Designing a minibinder against a bacterial AsnC family transcriptional regulator

The target was a bacterial transcriptional regulator of the AsnC family.

Target sequence: MEKAYRNLDAFDRAILRIIQRDNKMPQRQIAEAVHLSAAAVQRRIAAMEKSGIIIRNQAVIDARSVQMTITAIVEVHLINERMDTVNNAKRLFHNAPEVQQCYYVTGGISFVLIMLLPDITAYEATTRRLFSDNDDIASFRTLIVLDRIKTGSEIIIP

Starting binder sequence: GSQSIDIDAVTKKGEKITIHFELKDGKATVTVTSDELRELAKEAGQKFFAFTAEKLGPDATPAEREAYEKRKREALDLMQALLDVVQALR

A model of the two together, with the target as the first chain:
């Protein structure tokens, strides 16, 4: 079932720009910034949440501060691209807590994963579980990330 | 299957370091462009892949299990030490 898409106006877009940076800003302060009443801001946010334009609200956590010292980018090659093989991998990676991001990609690779891990011990255990002990995985290549320069989820809101 | 790990860095002095670990068909290879890191990277990669290829059987004795855990710890500590050295050189 496809989601119903709502046309965004300039006020909706201005609200989204604010709340993706600071989701705790009081609605009255948002209202002043976008030149609406607080009630109008509240109704627009509620509508965008109900329609799925706003998917969820989350805190952004500094990985190093919580002892996640390894970021790994992993290129994964499946044994084949049959629908059941692909869907099993999607489910496995979606449900793996060590996998922060998972992309089904083009270009001769099946998936690209972003993994956050506390150390090499966790890296070995995780890759053994997800890839080495998984008969659907033909191979994988890990790029060790040396510096997390920009890793946020913000998007440009046209 | 196969696996590989790439660690690429540029040091404070501008030296480009490329470390490539590969396990394919049971054979571990290590390619390193840094003379300074060559011995450490070769040892780390060889022990890491020797350990990852190793499987402890369900009937392992307590002595065999202890030896396996010791090899595991040594392999993982050495790879961690390599990563720490690469980070310190940046």
């Amino acid at each position: 079932m496809e989601k119903a898409y709502r046309n965004l106006d300039a006020f909706d877009r201005a609200i989204l720009r604010i709340i993706q940076r600071d989701n705790k800003m009081p609605q009255r302060q948002i209202a002043e910034a976008v030149h609406l009443s607080a009630a109008a801001v509240q109704r627009r946010i509620a509508a965008m949440e109900k329609s799925g334009i706003i998917i969820r609200n989350q805190a952004v956590i500094d990985a190093r501060s919580v002892q996640m010292t390894i970021t790994a980018i992993v290129e994964v090659h499946l044994i084949n691209e049959r629908m059941d093989t692909v869907n099993n991998a999607k489910r496995l990676f979606h449900n793996a807590p060590e996998v922060q991001q998972c992309y089904y990609v083009t270009g001769g690779i099946s998936f690209v994963l972003i993994m956050l891990l506390p150390d090499i011990t966790a890296y070995e255990a995780t890759t053994r579980r997800l890839f080495s002990d998984n008969d659907d995985i033909a191979s994988f290549r890990t790029l060790i990330v040396l510096d997390r320069i920009k890793t946020g989820s913000e998007i440009i809101i046209p | 299957g196969s696996q590989s790990i790439d660690i690429d860095a540029v040091t404070k002095k501008g030296e480009k370091i490329t470390i490539h670990f590969e396990l394919k068909d049971g054979k571990a290879t290590v390619t390193v462009t840094s003379d300074e890191l060559r011995e450490l990277a070769k040892e780390a990669g060889q022990k890491f892949f020797a350990f990852t290829a190793e499987k402890l059987g369900p009937d392992a004795t307590p002595a065999e299990r202890e030896a396996y855990e010791k090899r595991k710890r040594e392999a993982l500590d050495l790879m961690q030490a390599l990563l720490d050295v690469v980070q310190a050189l940046r």

All structures and binding effects described here were predicted by computation, and none was measured in an experiment.

1. D8N was predicted to leave binding essentially unchanged. Asp8, in the binder's first strand, only grazed the target's Leu146, and asparagine did the same. The change removed a negative charge while preserving size, which suggested that the charge mattered little here. The starting design remained the incumbent, the best design so far.

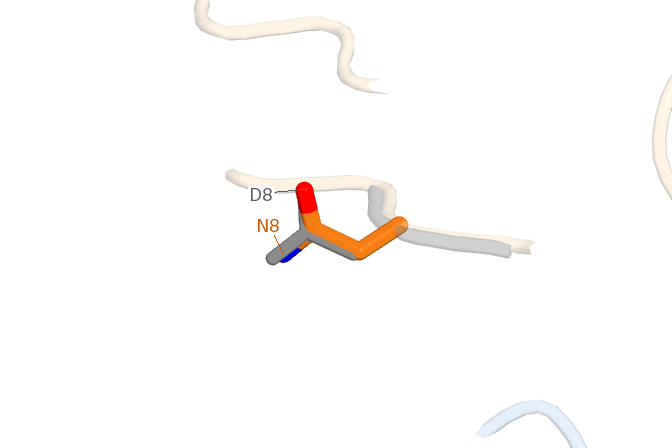
The D8N change, with the old side chain in gray and the new one in orange; target residues, blue in close-ups, were too distant to be drawn. Throughout, dashed lines are the polar contacts of just the one model drawn; some don't hold up in repeat predictions, and the text doesn't count them.

2. F51L made no appreciable difference to predicted binding and was not kept. Phe51, in the binder's first helix, rested against the target's Glu124. Leucine preserved that contact, and its backbone formed a hydrogen bond to the target's Arg128. The aromatic ring therefore seemed dispensable.

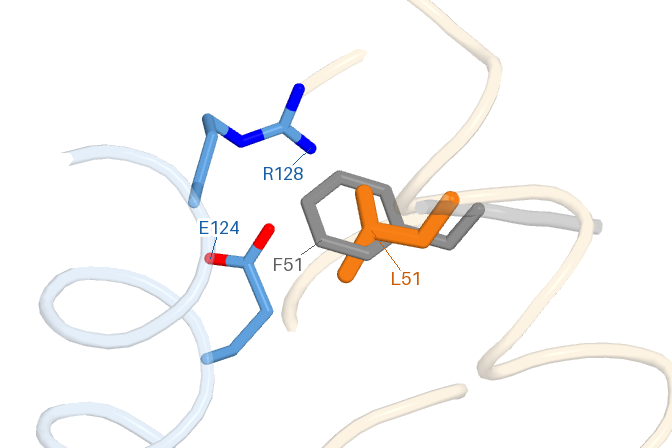
F51L in the binder, with the target's Glu124 and Arg128.

3. F51P was also predicted to be neutral, and the incumbent stood. Proline gave up the contact with the target's Glu124, while the binder's Lys72 gained a salt bridge to that glutamate and came near the like-charged target residue Arg128. Either these shifts balanced out, or the side chain at position 51 had contributed little to begin with.

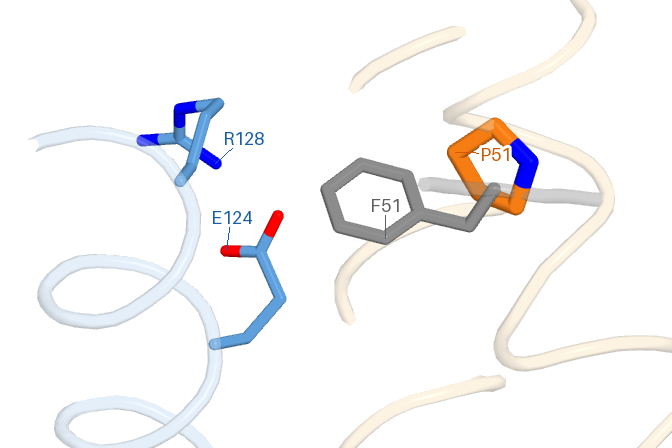
F51P, shown with Glu124 and Arg128 of the target.

4. Q3F, D6T and V32G together were predicted to impair binding severely and were discarded. In the binder's first strand, Gln3 had lain against the target's Phe140. Asp6, in the same strand, had formed a salt bridge with the target's Arg141, touched its Leu143, and made backbone hydrogen bonds with its Thr142 and Ile144. Val32, in the binder's third strand, had no lasting target contact. The variant could not be placed reliably on the target. Threonine cannot form the salt bridge, and glycine may have destabilized the binder's own sheet, but no single change could be blamed.

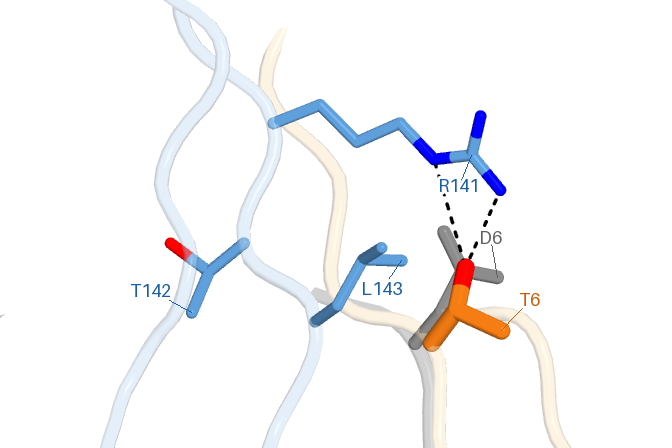
D6T, with the target's Arg141, Thr142 and Leu143.

5. S2N was predicted to improve binding, and this variant became the incumbent. Ser2, in the binder's N-terminal loop, had made backbone-to-backbone hydrogen bonds with the target's Ala138 and Phe140. Asn2 retained the bond to Phe140, lost the one to Ala138, and settled against the target's Ser139. The larger amide side chain may have fitted this end of the target strand better, even at the expense of a hydrogen bond.

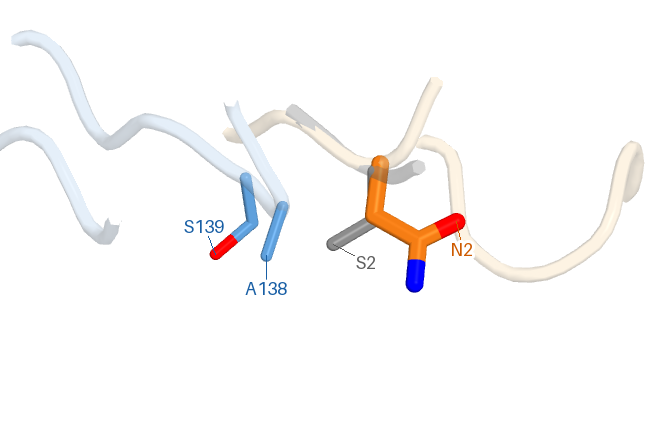
S2N, alongside target residues Ala138 and Ser139.

6. F48E was predicted to impair binding greatly and was rejected. Phe48, in the binder's first helix, had nestled against Tyr123 and Glu124 of a target helix. With glutamate there, no dependable model of the complex emerged. The likely explanation was that the change both removed a large hydrophobic surface and brought a negative charge next to the acidic Glu124.

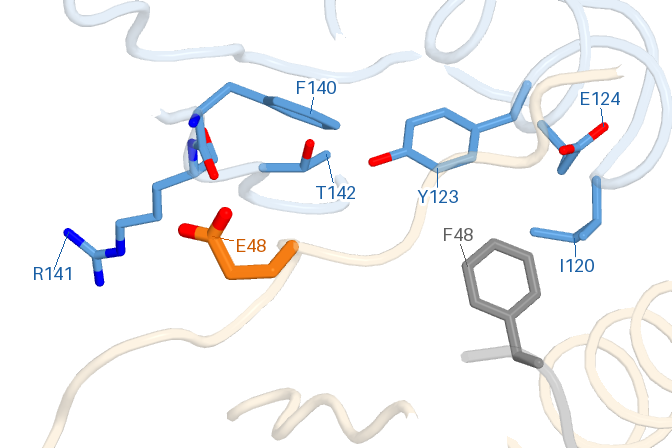
The F48E variant laid onto the earlier design's pose, with the target's Ile120, Tyr123, Glu124, Phe140, Arg141 and Thr142.

7. E54S left predicted binding about where it was and was not adopted. Glu54, in a binder loop, had hydrogen-bonded through its backbone to the target's Arg128, whereas serine only brushed that residue. Elsewhere, the binder's Leu83 gained contact with the target's Ile144. The acidic side chain appeared unnecessary despite the nearby arginine.

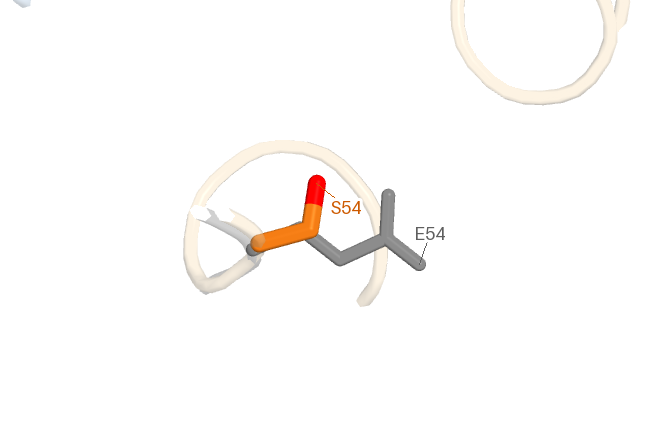
E54S in the binder, with no target residue near enough to be drawn.

8. The combination of Q3F, A9V and F51L was predicted to impair binding sharply, so the incumbent stayed. In the binder's first strand, Phe3 met the target's Phe140 as glutamine had, and Val9 pressed on the target's Leu146, which alanine had scarcely reached. The binder's Leu51 still touched the target's Glu124. These contacts did not explain the loss. F51L alone had been neutral in the starting design, which cast suspicion on the strand changes. Q3F had also been part of variant 4, but neither variant isolated it.

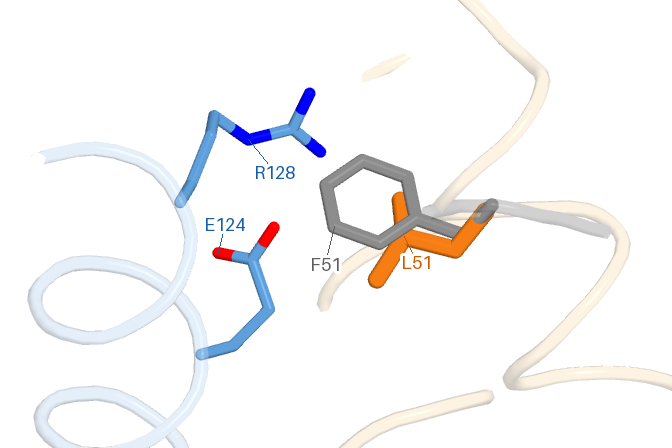
The F51L change in this variant, with the target's Glu124 and Arg128.

9. Q87E had no clear effect on predicted binding and was not carried forward. In the incumbent, Gln87 of the binder's second helix only skimmed the target's Val145 and Leu146, and glutamate made no persistent contact at all. So marginal a position probably had little to lose.

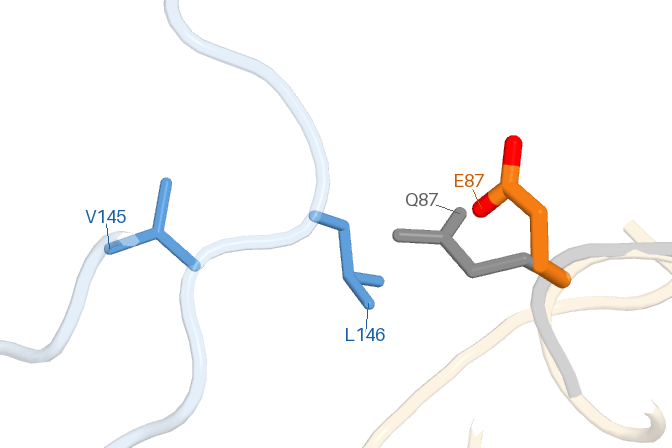
Q87E, with Val145 and Leu146 of the target.

10. I5L, T52D and M79I were together predicted to impair binding by a wide margin and were dropped. In the binder's first strand, Ile5 had contacted the target's Tyr123 and Ile144; leucine kept Ile144 but exchanged Tyr123 for Thr142. The binder's Phe48 lost Tyr123 as well. In the first helix, Thr52 had hardly reached the target's Glu124 and Arg128, while aspartate gained a salt bridge and a backbone hydrogen bond to Arg128 but sat near the like charge of Glu124. Position 79, in the second helix, stayed against the target's Ile120. Lost packing around Tyr123 and charge repulsion may have outweighed the new bonds, although their shares could not be separated.

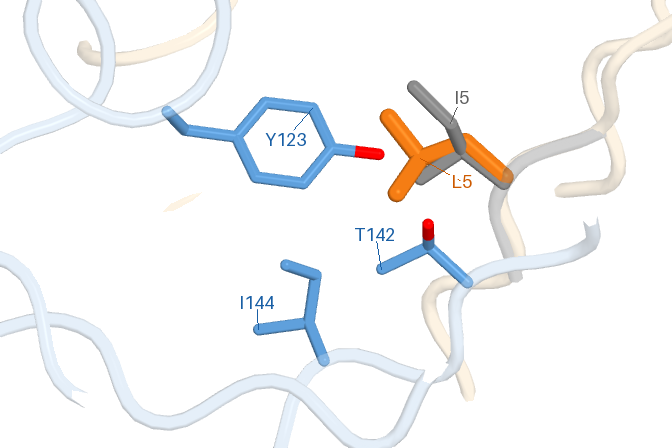
I5L, with the target's Tyr123, Thr142 and Ile144.

11. G1I, D8N and T52A were together predicted to improve binding, and all three joined S2N in the new incumbent. Gly1, at the binder's N terminus, had made no stable target contact. Isoleucine there lay against the target's Phe131, Ser132, Ile137, Ala138, Ser139 and Phe140, a largely nonpolar patch suited to a branched hydrocarbon side chain. The binder's Ala52 formed a backbone hydrogen bond to the target's Arg128, which threonine had only grazed, and position 8 remained at the fringe of the target's Leu146. The new packing by Ile1 was the most plausible source of the gain, since D8N alone had been neutral earlier, but T52A may also have contributed.

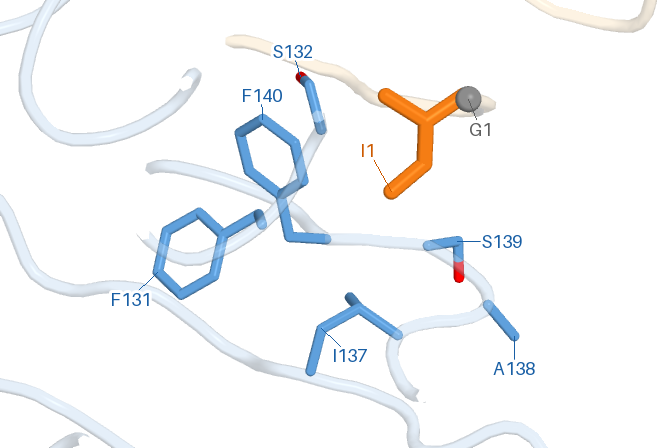
G1I, with target residues Phe131, Ser132, Ile137, Ala138, Ser139 and Phe140.

12. N2G was predicted to impair binding, so Asn2 was retained. Glycine kept the backbone pairing with the target's Phe140 and restored the bond to its Ala138, the pattern once seen with serine. The binder's Gln87 also gained a hydrogen bond to the backbone of the target's Leu146, while the binder's Leu83 lost the target's Ile70. Asparagine had now outperformed both smaller residues, suggesting that its side chain, perhaps by shaping the terminal loop, was worth more than the bond to Ala138.

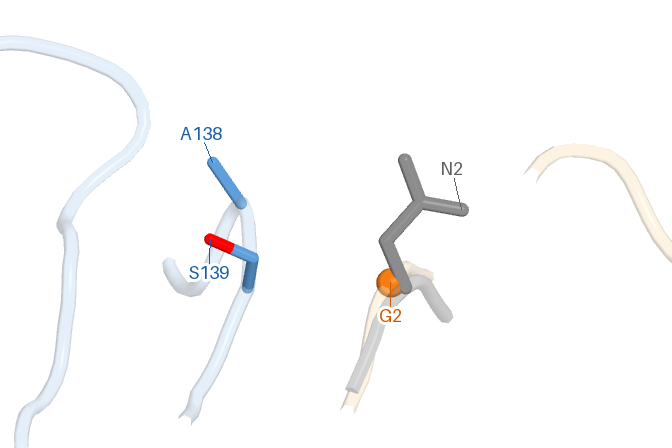
N2G, beside the target's Ala138 and Ser139.

13. With F51Q, predicted binding was about the same, and the incumbent held. Glutamine still leaned on the target's Glu124, but the backbone hydrogen bonds from binder positions 51 and 54 to the target's Arg128 disappeared. The binder's Lys72 approached that positively charged arginine, and the binder's Arg90 lost its hydrogen bond to the target's Leu146. Position 51 had now tolerated aliphatic, cyclic and polar replacements, and the lost bonds seemed to carry little weight.

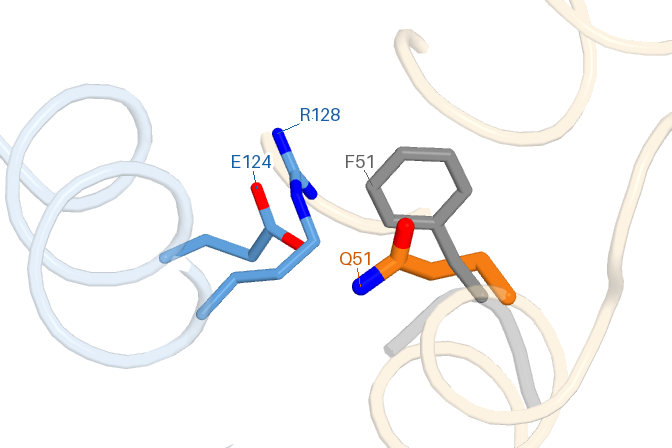
F51Q, with target residues Glu124 and Arg128.

14. The variant carrying I1F, Q3A and I7L was predicted to impair binding and was set aside. Of the target patch covered by the binder's Ile1, phenylalanine reached only Ser132 and Phe140. In the first strand, Ala3 preserved glutamine's contact with the target's Phe140, while Leu7 kept the target's Ile144 but lost its Leu146. A flat ring and a differently branched chain may have fitted less closely than the isoleucines despite being hydrophobic too, though the three changes were not tested apart.

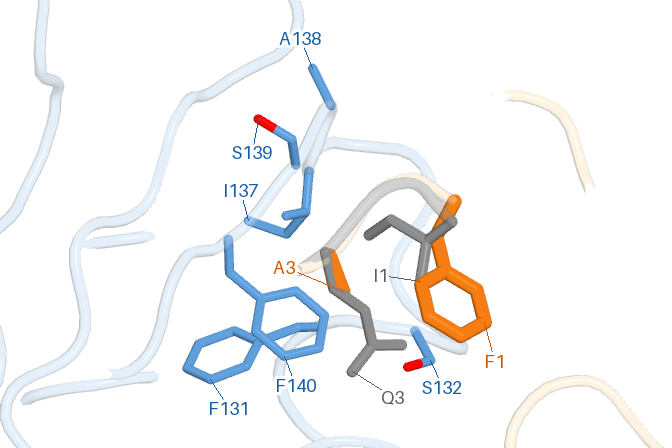
I1F and Q3A, with the target's Phe131, Ser132 and Ile137 through Phe140.

15. I5V was predicted to impair binding and was not kept. The binder's Ile5 had spanned Tyr123 in the target's helix and Ile144 in its strand. Valine, shorter by one carbon, touched Thr142 and Ile144 but no longer Tyr123, just as leucine had in variant 10. Reaching that tyrosine therefore appeared to require both the length and the branching pattern of isoleucine.

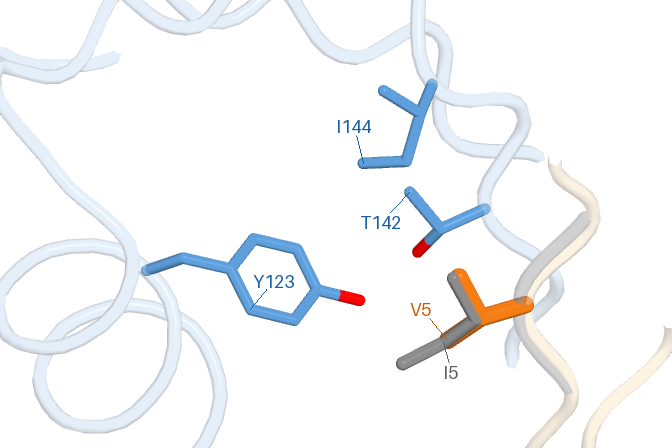
I5V, shown with Tyr123, Thr142 and Ile144 of the target.

16. Made together, A9P, A52D and Q80I were predicted to impair binding, leaving the incumbent in place. The binder's Pro9 made only glancing contact with the target's Leu146, like alanine, although proline generally suits strands poorly. Asp52 kept the backbone bond to the target's Arg128 but again sat near its Glu124, this time without a salt bridge. In the binder's second helix, Ile80 stayed against the target's Ile120 but could not reproduce glutamine's hydrogen bond to that residue's backbone. The binder's Leu76 and Leu83 also lost contact with the target's Glu124 and Ile70, respectively. Any of these effects could have contributed.

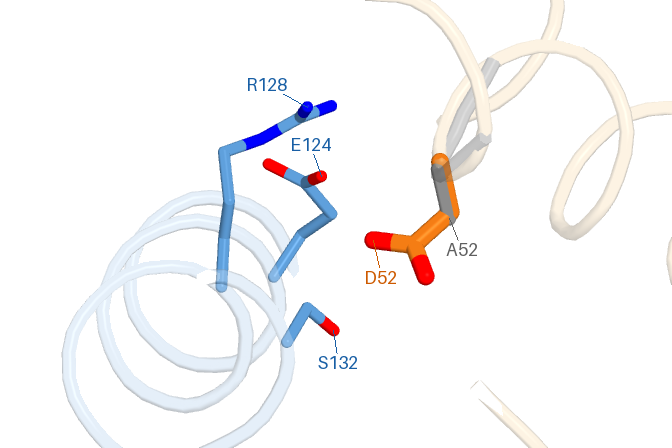
A52D, with the target's Glu124, Arg128 and Ser132.

17. R90K was predicted neither to improve nor to impair binding noticeably, and arginine stayed. At the binder's C terminus, Arg90 had rested on the target's Leu146, hydrogen-bonded to its backbone, and formed a salt bridge with the target's Asp147. Lysine retained only the packing. Polar interactions at a chain end often compete with water, which may be why their loss cost so little.

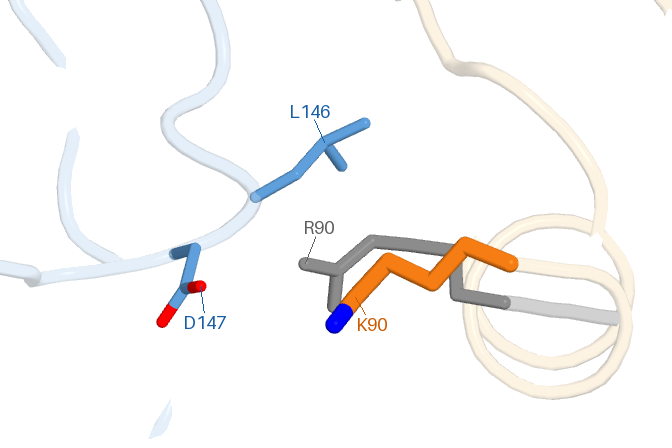
R90K, alongside the target's Leu146 and Asp147.

18. E54S, now made in the current incumbent, again left predicted binding essentially unchanged and was not adopted. This time serine preserved the loop's backbone hydrogen bond to the target's Arg128, an interaction that does not require a glutamate side chain. Elsewhere, the binder's Leu76 gained contact with the target's Ile120, and the binder's Leu83 lost the target's Ile70.

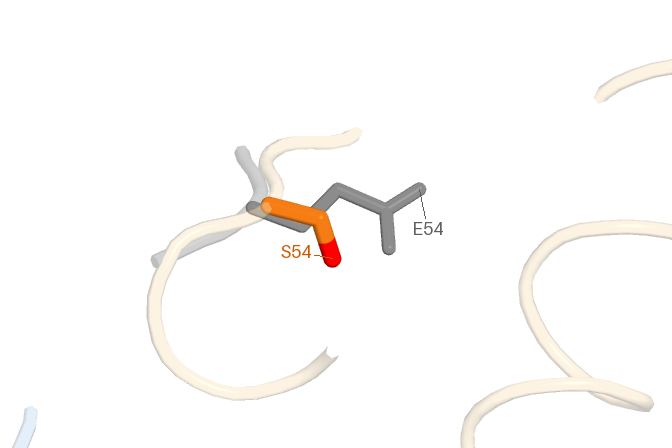
The E54S change, with no target residue close enough to appear.

The best design overall was variant 11, which carried G1I, S2N, D8N and T52A. It was predicted to bind better than the starting design, and its interface was modelled with confidence.

Final binder sequence: INQSIDINAVTKKGEKITIHFELKDGKATVTVTSDELRELAKEAGQKFFAFAAEKLGPDATPAEREAYEKRKREALDLMQALLDVVQALR

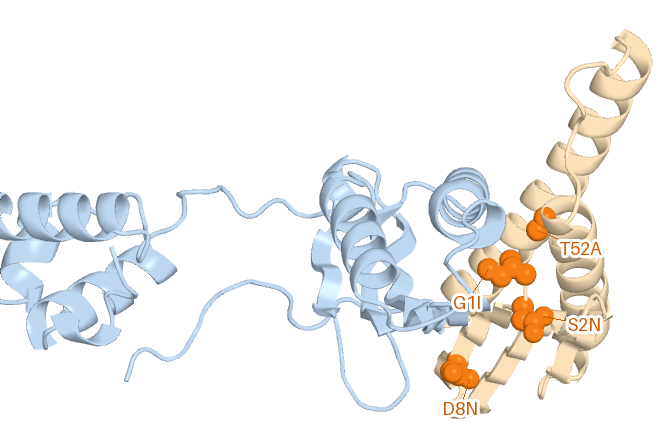
The whole final complex, with the target in pale blue, the binder in pale orange, and the side chains that differ from the start as orange spheres.

Taken together, the predictions favored a binder whose N-terminal segment paired with the target strand, with the backbones of binder residues 2, 4 and 6 bonded to the target's Phe140, Thr142 and Ile144. Single changes supported asparagine over serine or glycine at binder position 2, and isoleucine over valine at position 5, where it reached the target's Tyr123. They also supported the large nonpolar Phe48 against that same tyrosine. Combined changes pointed, less firmly, to isoleucine at position 1 for the patch around the target's Phe131 and Phe140, isoleucine at position 7 for its Ile144 and Leu146, and aspartate at position 6 opposite its Arg141. The binder's Met79, Gln80 and Leu83 covered the target's Ile120, with the glutamine supplying a hydrogen bond, although none of these was tested alone.

The predictions disfavored acidic residues near the target's Glu124, clearly at binder position 48 and possibly at 52. They also went against variants that lost contact with the target's Tyr123, and against combinations that put phenylalanine at position 3 or introduced glycine or proline into a binder strand. Binder positions 8, 51, 54, 87 and 90 tolerated the single changes tried. The favored design thus rested on strand pairing and closely fitted hydrophobic side chains, while peripheral salt bridges and hydrogen bonds appeared to count for less.